User: The target is bacterial V-type ATP synthase subunit F: MMEIALIGDRHTIYGFRLAGIKKTFLIEDSRQEDIRGILKDLFEDSTALILITEKIAAKIRVLLEEANRFRKGIMPIILQIPDSGGPLISAVDPMRELIKRTVGFEIA

The starting antibody Fv, numbered sequentially along each chain, is: VH: EVQLVESGGGLVQPGGSLRLSCAASGFTFDDYDIHWVRQAPGKGLEWVASILASIGGISYADSVKGRFTISADTSKNTAYLQMNSLRAEDTAVYYCARPDYSGSGSLSEYDFAYWGQGTLVTVSS VL: DIQMTQSPSSLSASVGDRVTITCRASQSIYLALAWYQQKPGKAPKLLIYSASYLQSGVPSRFSGSRSGTDFTLTISSLQPEDFATYYCQQTLIPPLTFGQGTKVEIK

The two are predicted to dock like this:
């Protein structure tokens, strides 16, 4: 099964959990060494797709580049997503459709 | 001050039902998951169910699926656990718990910083 | 499901001793590990979150660390009030699972 990870703020994590994403990381005020370790582990394991909100991706871009050294082939794919601004419940179906279009199949 | 207060526990026969309440105060109820965690006498902790009150996001442990229903009434700042088809192995102290997202370095929504006092459910003939 | 195996089940130590409790996850949980203290008749109290971050109000003698899937809670100098049962919990994905507990008894 293809695994998807999400790195984001609390509201984004809630929205994507309703859409079926279970592996989530709240990384806003974490130490750089903790973030580096998580990214290394994500790049080394079976993670196929990492979703990252745009603000967090900008903050950790150097760490993402460092972690990319552990890439095996084309995975994990990194996709930046906009920060959520709307009610969480109204975003569930659009989030499921975004993920489906991105990975080519429906997550459960 | 954040407070969680459980109520509704008691003695019930196997096959019976109880409804537990978790009354919350001191925080914005809709912003937080509420979890039920139980502890059988002399045993460890077992996660039971979760709800995010504002959107009805719900999950259950396999041991209670189909028998327990978690819900919330945001107008009363209260989460509920409806327990049906109770069995002897459901005997436990039931706690409600809430995470805290304000700590530096938090990575998840499942770090239970606040707990109620617990309410005892005894399932016995 | 992610299983959390905690050791030892119990230990006895003297005031001032360094105490170490270990928790092993059955698969990678990254840093998603919490430690709780529970005294008889009381609810659990969060000590450590994200493997090594100290919860507000918890004495600095408590610390947590990670090596792969092995996690450690350390009490650097045991105090009389540290008599309790300690639990680890994986905080990565439901079903949320706890270790079976370690009872710390003061000699």
């Amino acid at each position: 099964m293809m695994e998807i990870a999400l790195i984001g703020d609390r509201h984004t994590i809630y929205g994507f959990r309703l859409a079926g994403i279970k592996k989530t990381f709240l990384i806003e005020d974490s130490r750089q060494e903790d973030i580096r370790g998580i990214l290394k582990d994500l790049f080394e394991d079976s993670t196929a797709l990492i979703l990252i909100t745009e603000k967090i991706a900008a903050k950790i871009r150097v760490l993402l580049e460092e972690a990319n050294r552990f890439r095996k082939g084309i995975m994990p794919i990194i996709l930046q997503i906009p920060d959520s601004g709307g009610p969480l419940i109204s975003a569930v179906d659009p989030m499921r459709e975004l993920i489906k279009r991105t990975v080519g199949f429906e997550i459960a | 001050e954040v407070q969680l207060v459980e109520s509704g526990g008691g003695l019930v026969q196997p096959g019976g039902s109880l409804r537990l309440s978790c009354a919350a105060s001191g925080f914005t109820f809709d912003d937080y998951d509420i979890h039920w965690v139980r502890q059988a006498p002399g045993k460890g902790l077992e996660w039971v169910a979760s709800i995010l009150a504002s959107i009805g996001g719900i999950s259950y442990a396999d041991s209670v699926k189909g028998r327990f229903t978690i819900s919330a009434d945001t107008s009363k700042n209260t989460a509920y656990l409806q327990m049906n088809s109770l069995r002897a192995e459901d005997t436990a102290v039931y706690y409600c718990a809430r995470p805290d997202y304000s700590g530096s370095g938090s990575l998840s929504e499942y770090d239970f910083a606040y707990w109620g006092q617990g309410t005892l459910v005894t399932v016995s003939s | 499901d992610i299983q959390m195996t905690q050791s030892p089940s119990s230990l006895s130590a003297s005031v001032g001793d360094r105490v170490t409790i270990t928790c092993r996850a059955s698969q990678s949980i990254y840093l998603a590990l919490a430690w709780y203290q529970q005294k008889p008749g009381k609810a659990p109290k969060l000590l450590i979150y994200s493997a090594s971050y100290l919860q507000s109000g918890v004495p600095s003698r408590f610390s947590g660390s990670r090596s792969g899937t092995d996690f450690t809670l350390t009490i650097s100098s045991l105090q009389p009030e540290d008599f309790a049962t300690y639990y680890c919990q994986q905080t990565l994905i439901p079903p949320l699972t706890f270790g079976q507990g370690t009872k710390v008894e003061i000699k």

All structures and binding changes discussed here are computational predictions rather than experimental observations.

In CDR-H2, heavy-chain Gly57 only grazes the target's Leu18. What does G57L do?

Model: The modelled interface improves, and this design becomes the current lead. Leu57 rests against Arg17 and Leu18 on a target helix, although heavy-chain Asp31 loses its backbone hydrogen bond to the target's Arg10. Leucine probably buries nonpolar surface that glycine, having no side chain, leaves uncovered.

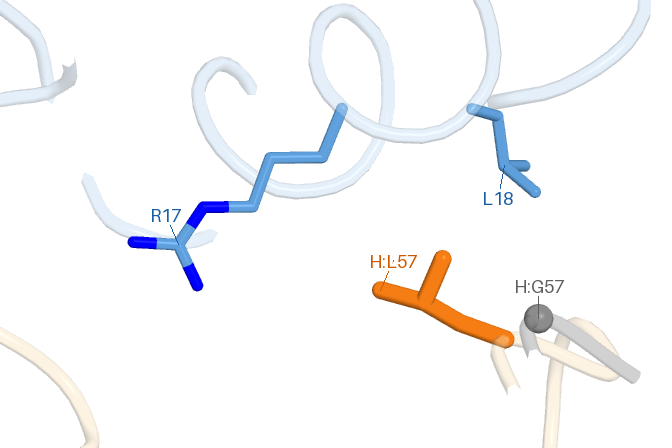
Heavy-chain G57L beside Arg17 and Leu18, with the old residue in gray, the new in orange and the target's residues in blue. Throughout, dashed lines are the polar contacts of just the one model drawn; only those that persist from model to model count as bonds in the text.

User: Heavy-chain Asp33 in CDR-H1 hydrogen-bonds to the target's Tyr14, while light-chain Ala32 in CDR-L1 makes no lasting contact. What about D33E with A32L?

Model: Together they improve the modelled interface, so both enter the current lead. Glu33 lies against Tyr14 and forms a salt bridge with the target's Arg17, while Leu32 meets the target's Phe25. The heavy-chain Asp31 bond returns, and light-chain Ser52 loses one to the target's Arg31. Longer reach plausibly helps at both positions, but neither substitution can be credited alone.

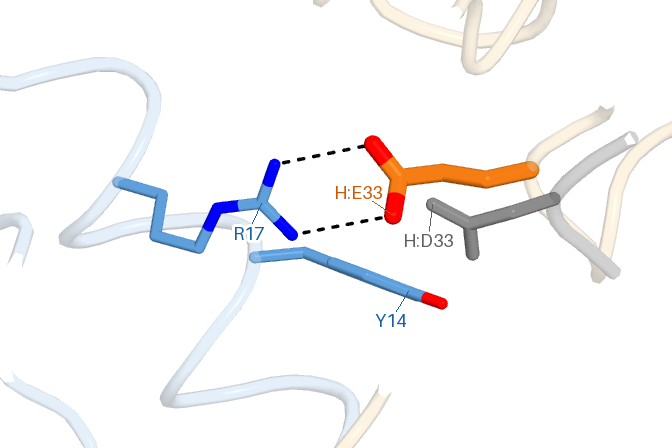
Heavy-chain D33E with the target's Tyr14 and Arg17.

User: In CDR-H3, heavy-chain Ser106 hydrogen-bonds through its backbone to the target's Ser30. How does S106G fare?

Model: The modelled interface holds steady, and the current lead stays. Gly106 only brushes the target's Leu26 and Ser30, suggesting that the serine and its bond contribute little.

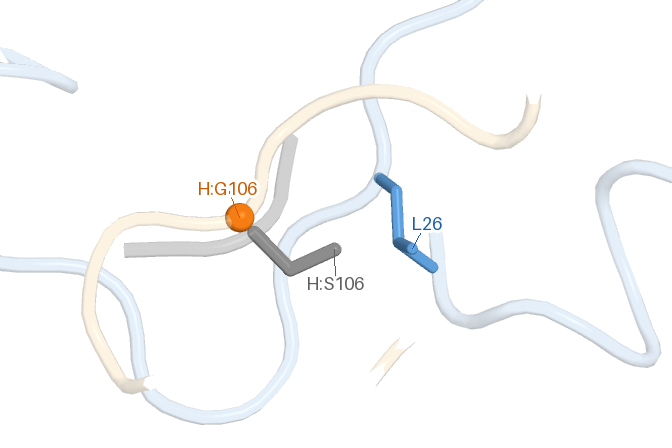
Heavy-chain S106G near the target's Leu26.

User: Light-chain Leu92 in CDR-L3 sits against Phe25 on a target strand. What happens with L92Y?

Model: The modelled interface deteriorates, so leucine stays. Tyr92 leans on the target's Lys23 instead of Phe25. Heavy-chain Glu109 gains contact with the target's Tyr14 and Arg17, apparently without compensating. Leucine's branched shape probably fits Phe25 better than a long, flat ring does.

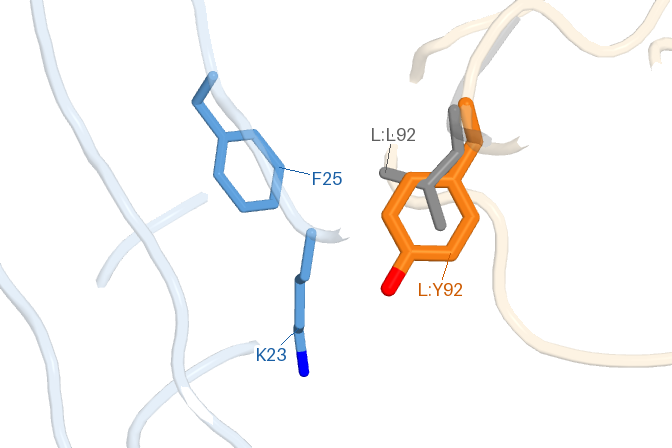
Heavy-chain-independent position 92 of the light chain, showing L92Y with the target's Lys23 and Phe25.

User: Heavy-chain Asp31 in CDR-H1 has that backbone bond to the target's Arg10. What about D31G?

Model: There is no real change in the modelled interface, and the substitution is not kept. Gly31 makes only glancing contact with Arg10, so the bond appears dispensable.

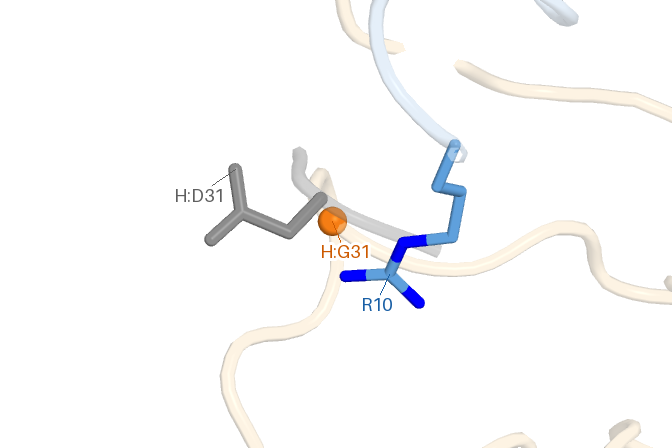
Heavy-chain D31G beside the target's Arg10.

User: In CDR-H3, heavy-chain Leu107 shares a backbone-to-backbone hydrogen bond with the target's Leu26 and contacts its Ile38. Heavy-chain Tyr110 lies along the target's Arg17 and hydrogen-bonds to it. What do L107H and Y110F do together?

Model: With this pair the modelled interface deteriorates, and neither is kept. His107 scarcely reaches Leu26, and Phe110 scarcely reaches Arg17. Heavy-chain Gly105 and Ser106 find new bonds to the target's backbone, but heavy-chain Glu33 loses its salt bridge. Histidine may be too polar for Ile38, and phenylalanine lacks tyrosine's bonding hydroxyl; either could be responsible.

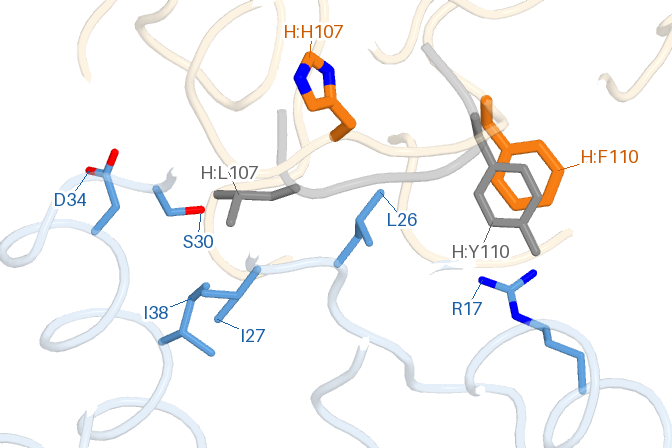
Heavy-chain L107H and Y110F with target residues including Arg17, Leu26 and Ile38.

User: Heavy-chain Glu33 contacts the target's Tyr14 and pairs with its Arg17, and light-chain Leu92 covers its Phe25. What follows from E33R with L92G?

Model: The modelled interface deteriorates sharply, and the current lead stands. The antibody adopts a different pose, with Arg33 forming a salt bridge to the target's Glu65 and Gly92 just skimming its Ile74. In the original pose, arginine would probably repel Arg17 and glycine would uncover Phe25, though their effects cannot be separated.

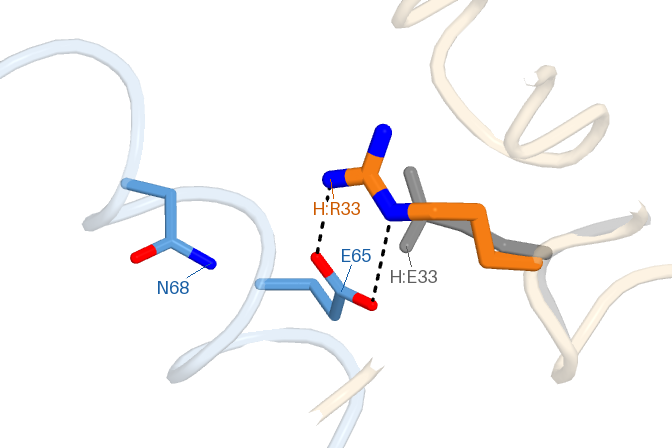
Heavy-chain E33R near the target's Glu65 and Asn68, with the old binder laid onto the new pose.

User: What about Y110D alone, replacing the heavy-chain tyrosine that lies along the target's Arg17 and hydrogen-bonds to it?

Model: A large deterioration of the modelled interface follows, so Tyr110 stays. Asp110 does form a salt bridge with Arg17, but the ring's packing is gone. Heavy-chain Tyr101 also leaves the target's Leu26, and light-chain Leu31 leaves its Ile38. Charge pairing apparently cannot replace tyrosine's combination of broad surface and hydrogen bonding.

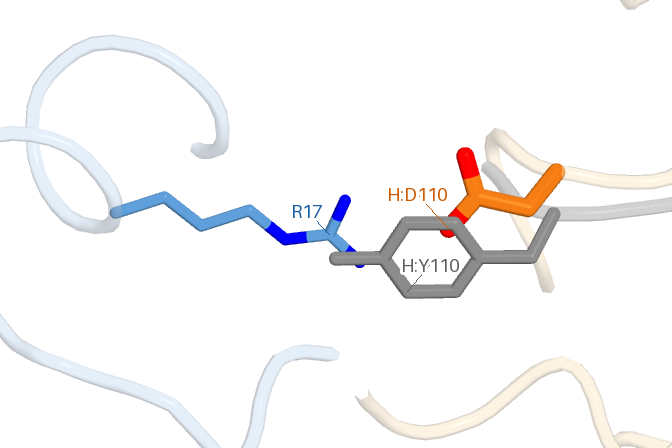
Heavy-chain Y110D beside the target's Arg17.

User: Light-chain Tyr30 in CDR-L1 nestles among the target's Lys23, Phe25, Asp41 and Leu42, hydrogen-bonding to Lys23 and Asp45. How does Y30F compare?

Model: It leaves the modelled interface about the same and is not adopted. Phe30 loses both hydrogen bonds but contacts the target's Phe25, Ile38, Asp41 and Leu42. The ring, lodged between strand and helix, seems to matter more than the hydroxyl.

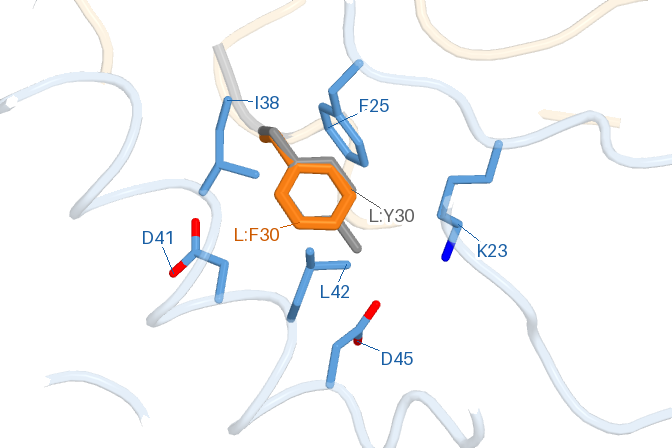
Light-chain Y30F among the target's Lys23, Phe25, Ile38, Asp41, Leu42 and Asp45.

User: Heavy-chain Tyr32 in CDR-H1 lightly brushes the target's Arg10. What does Y32S do?

Model: The modelled interface is essentially unchanged, and so is the current lead. Ser32 has no persistent target contact. Heavy-chain Asp31 gains a hydrogen bond to the target's His11, while heavy-chain Tyr101 loses contact with its Leu26. This ring is probably too peripheral to matter much.

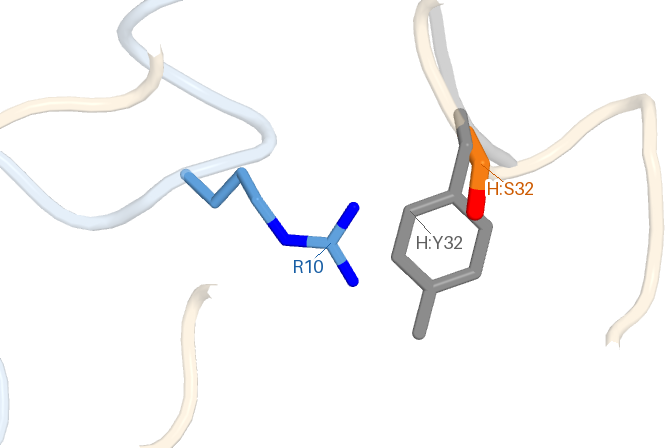
Heavy-chain Y32S near the target's Arg10.

User: Heavy-chain Leu52 in CDR-H2 rests on the target's Tyr14. What about L52P?

Model: Here the modelled interface deteriorates, and leucine is retained. Pro52 still contacts Tyr14, and heavy-chain Glu33 and Ala53 gain hydrogen bonds to it. However, Glu33 loses its salt bridge, heavy-chain Ile55 leaves the target's Leu18, and heavy-chain Tyr101 no longer packs against its Arg10. Proline's constrained backbone may reshape the loop and displace its neighbors.

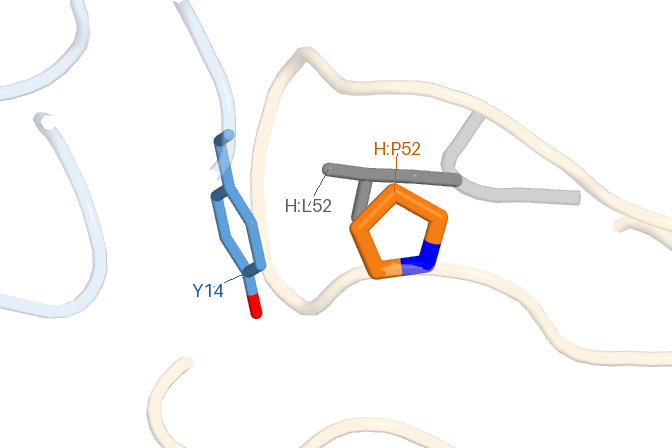
Heavy-chain L52P against the target's Tyr14.

User: Light-chain Tyr30 contacts the target's Lys23, Phe25, Asp41, Leu42 and Asp45, and light-chain Ile93 in CDR-L3 lies against its Lys22 and Lys23. What happens with Y30D and I93T?

Model: The modelled interface deteriorates severely, and both are discarded. No reliable pose emerges, so new contacts cannot be assigned. Aspartate would remove the ring and put negative charge near Asp41 and Asp45, while threonine offers less nonpolar surface than isoleucine. Either or both may contribute.

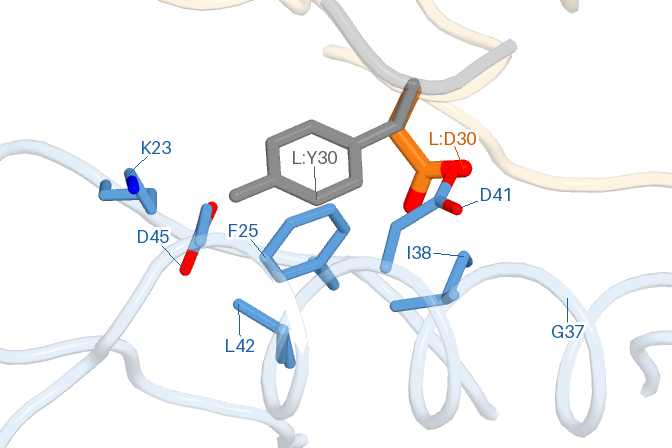
Light-chain Y30D laid onto the earlier design's pose, near target residues including Phe25, Asp41 and Asp45.

User: Heavy-chain Leu57 covers the target's Arg17 and Leu18. How does L57R fare?

Model: It causes a steep deterioration of the modelled interface, so Leu57 stays. The prediction settles on no dependable pose. Arginine would probably bring like charge next to Arg17 and suit the nonpolar Leu18 poorly. Together with G57L, this suggests that the position needs hydrophobic bulk rather than size alone.

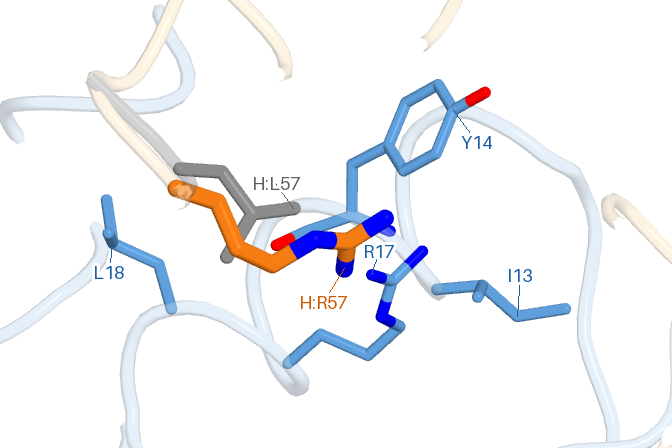
Heavy-chain L57R laid onto the earlier design's pose, beside the target's Ile13, Tyr14, Arg17 and Leu18.

User: Heavy-chain Glu109 in CDR-H3 forms a salt bridge with the target's Arg17 and a hydrogen bond with its Thr24. What does E109V do?

Model: The modelled interface improves, making this design the current lead. Val109 gives up both polar interactions and settles against the target's Ile13 and Tyr14, while heavy-chain Tyr101 gains packing against Tyr14. Burying a carboxylate is costly, and valine probably suits this nonpolar patch of helix better. Arg17 also still has heavy-chain Glu33 as a charged partner.

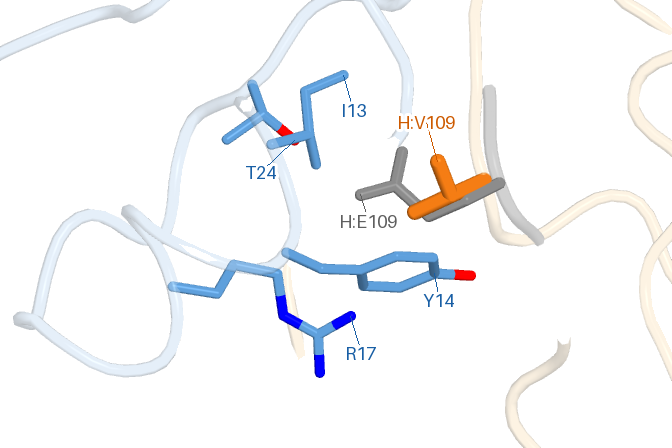
Heavy-chain E109V with the target's Ile13, Tyr14, Arg17 and Thr24.

User: Heavy-chain Leu52 still rests on the target's Tyr14. What about L52F?

Model: The modelled interface neither improves nor deteriorates appreciably, so leucine remains. Phe52 keeps Tyr14 and reaches the target's Leu88, while heavy-chain Tyr101 loses contact with its Leu26. The position seems to accept a larger hydrophobic side chain, which need not constrain the backbone as proline does.

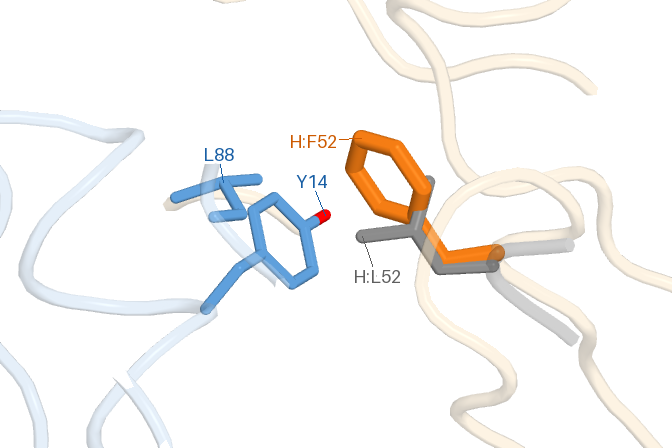
Heavy-chain L52F with the target's Tyr14 and Leu88.

User: Heavy-chain Leu107 bonds to the backbone of the target's Leu26 and contacts its Ile38, and light-chain Leu32 touches its Phe25. What do L107W and L32V do?

Model: The pair makes the modelled interface deteriorate greatly, and neither is carried forward. Trp107 keeps the backbone bond and spreads across the target's Phe25, Ile27, Ser30, Asp34, Ile35 and Ile38, while Val32 still touches Phe25. These contacts do not explain the result. Tryptophan might crowd the site, or valine might fit more loosely.

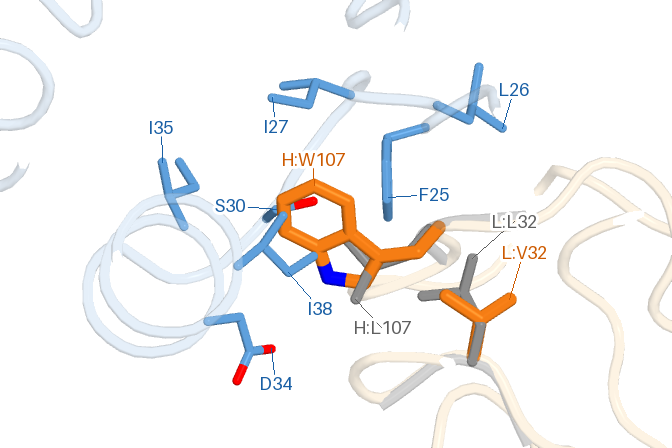
Heavy-chain L107W and light-chain L32V with target residues including Phe25, Leu26, Asp34 and Ile38.

User: Heavy-chain Ser54 in CDR-H2 has no stable target contact, whereas light-chain Tyr30 touches the target's Lys23, Phe25, Asp41, Leu42 and Asp45. What about S54L with Y30I?

Model: This design's modelled interface deteriorates, leaving the current lead in place. Leu54 just grazes the target's Leu88 and Ile89. Ile30 contacts the target's Phe25, Ile38 and Asp41 but loses Lys23, Leu42 and Asp45, and heavy-chain Asp31 gains a salt bridge to the target's Arg10. Since phenylalanine is tolerated at position 30, losing the ring is a plausible cause, although S54L may contribute.

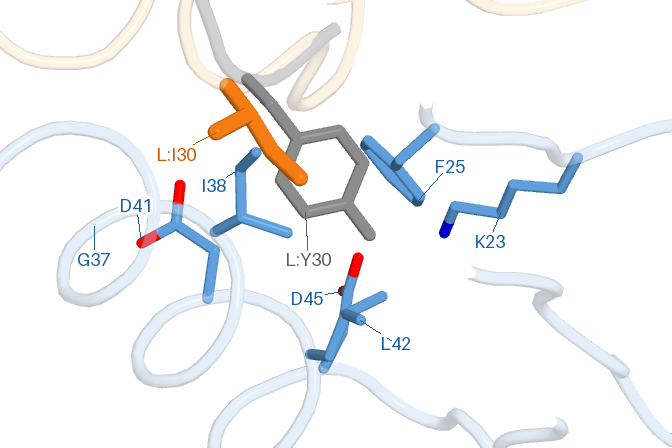
Light-chain Y30I among target residues including Phe25, Ile38, Asp41 and Leu42.

User: In CDR-H3, heavy-chain Gly103 makes no consistent target contact, and heavy-chain Ser106 has its backbone bond to the target's Ser30. What happens with G103K and S106R?

Model: The modelled interface stays much as it was, and neither is adopted. Lys103 lies against Asp29 in a target loop, while Arg106 only skims the target's Leu26 and Ser30. Neither forms a salt bridge, and both probably remain largely exposed to solvent.

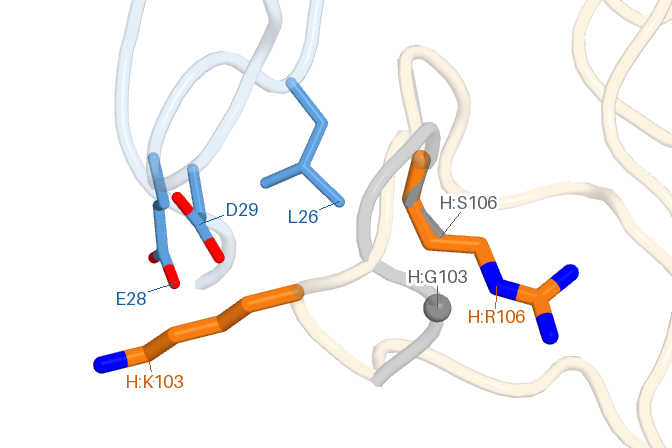
Heavy-chain G103K and S106R near the target's Leu26, Glu28 and Asp29.

User: Which design is best overall?

Model: It combines heavy-chain D33E, G57L and E109V with light-chain A32L. Its modelled interface is confidently predicted and improves greatly on the starting one.

Its sequence is: VH: EVQLVESGGGLVQPGGSLRLSCAASGFTFDDYEIHWVRQAPGKGLEWVASILASIGLISYADSVKGRFTISADTSKNTAYLQMNSLRAEDTAVYYCARPDYSGSGSLSVYDFAYWGQGTLVTVSS VL: DIQMTQSPSSLSASVGDRVTITCRASQSIYLLLAWYQQKPGKAPKLLIYSASYLQSGVPSRFSGSRSGTDFTLTISSLQPEDFATYYCQQTLIPPLTFGQGTKVEIK

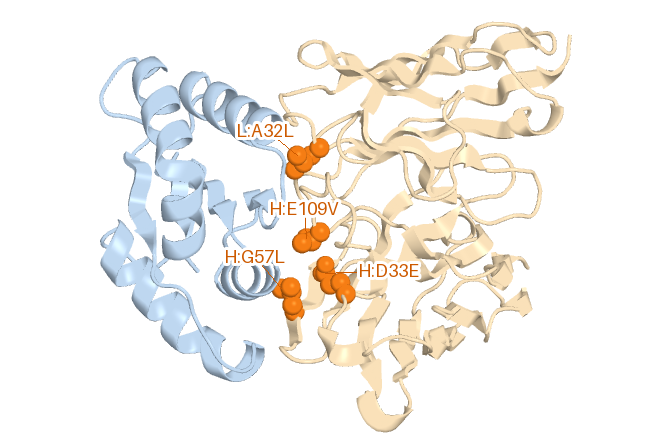
The whole final complex, with the target in pale blue, the binder in pale orange and side chains that differ from the start as orange spheres.

User: What does this target want from a binder?

Model: The predictions favor nonpolar coverage of two patches. On the target helix bearing Ile13, Tyr14, Arg17 and Leu18, they favor heavy-chain Leu57, Val109 and leucine or phenylalanine at 52. Heavy-chain Tyr101 contacts the target's Tyr14, and heavy-chain Tyr110 and Glu33 engage its Arg17.

Around the target's Phe25, Ile38 and Leu42, they favor an aromatic ring at light-chain 30 and leucine at light-chain 92. Leucines at light-chain 32 and heavy-chain 107 also fit, the latter bonding to the backbone of the target's Leu26, though evidence for both comes from paired substitutions. Heavy-chain 31, 32, 103 and 106 appear tolerant.

The predictions disfavor positive charge near the target's Arg17, proline at heavy-chain 52, and trading a well-seated ring for aspartate. Extra contacts or salt bridges alone do not ensure stronger predicted binding.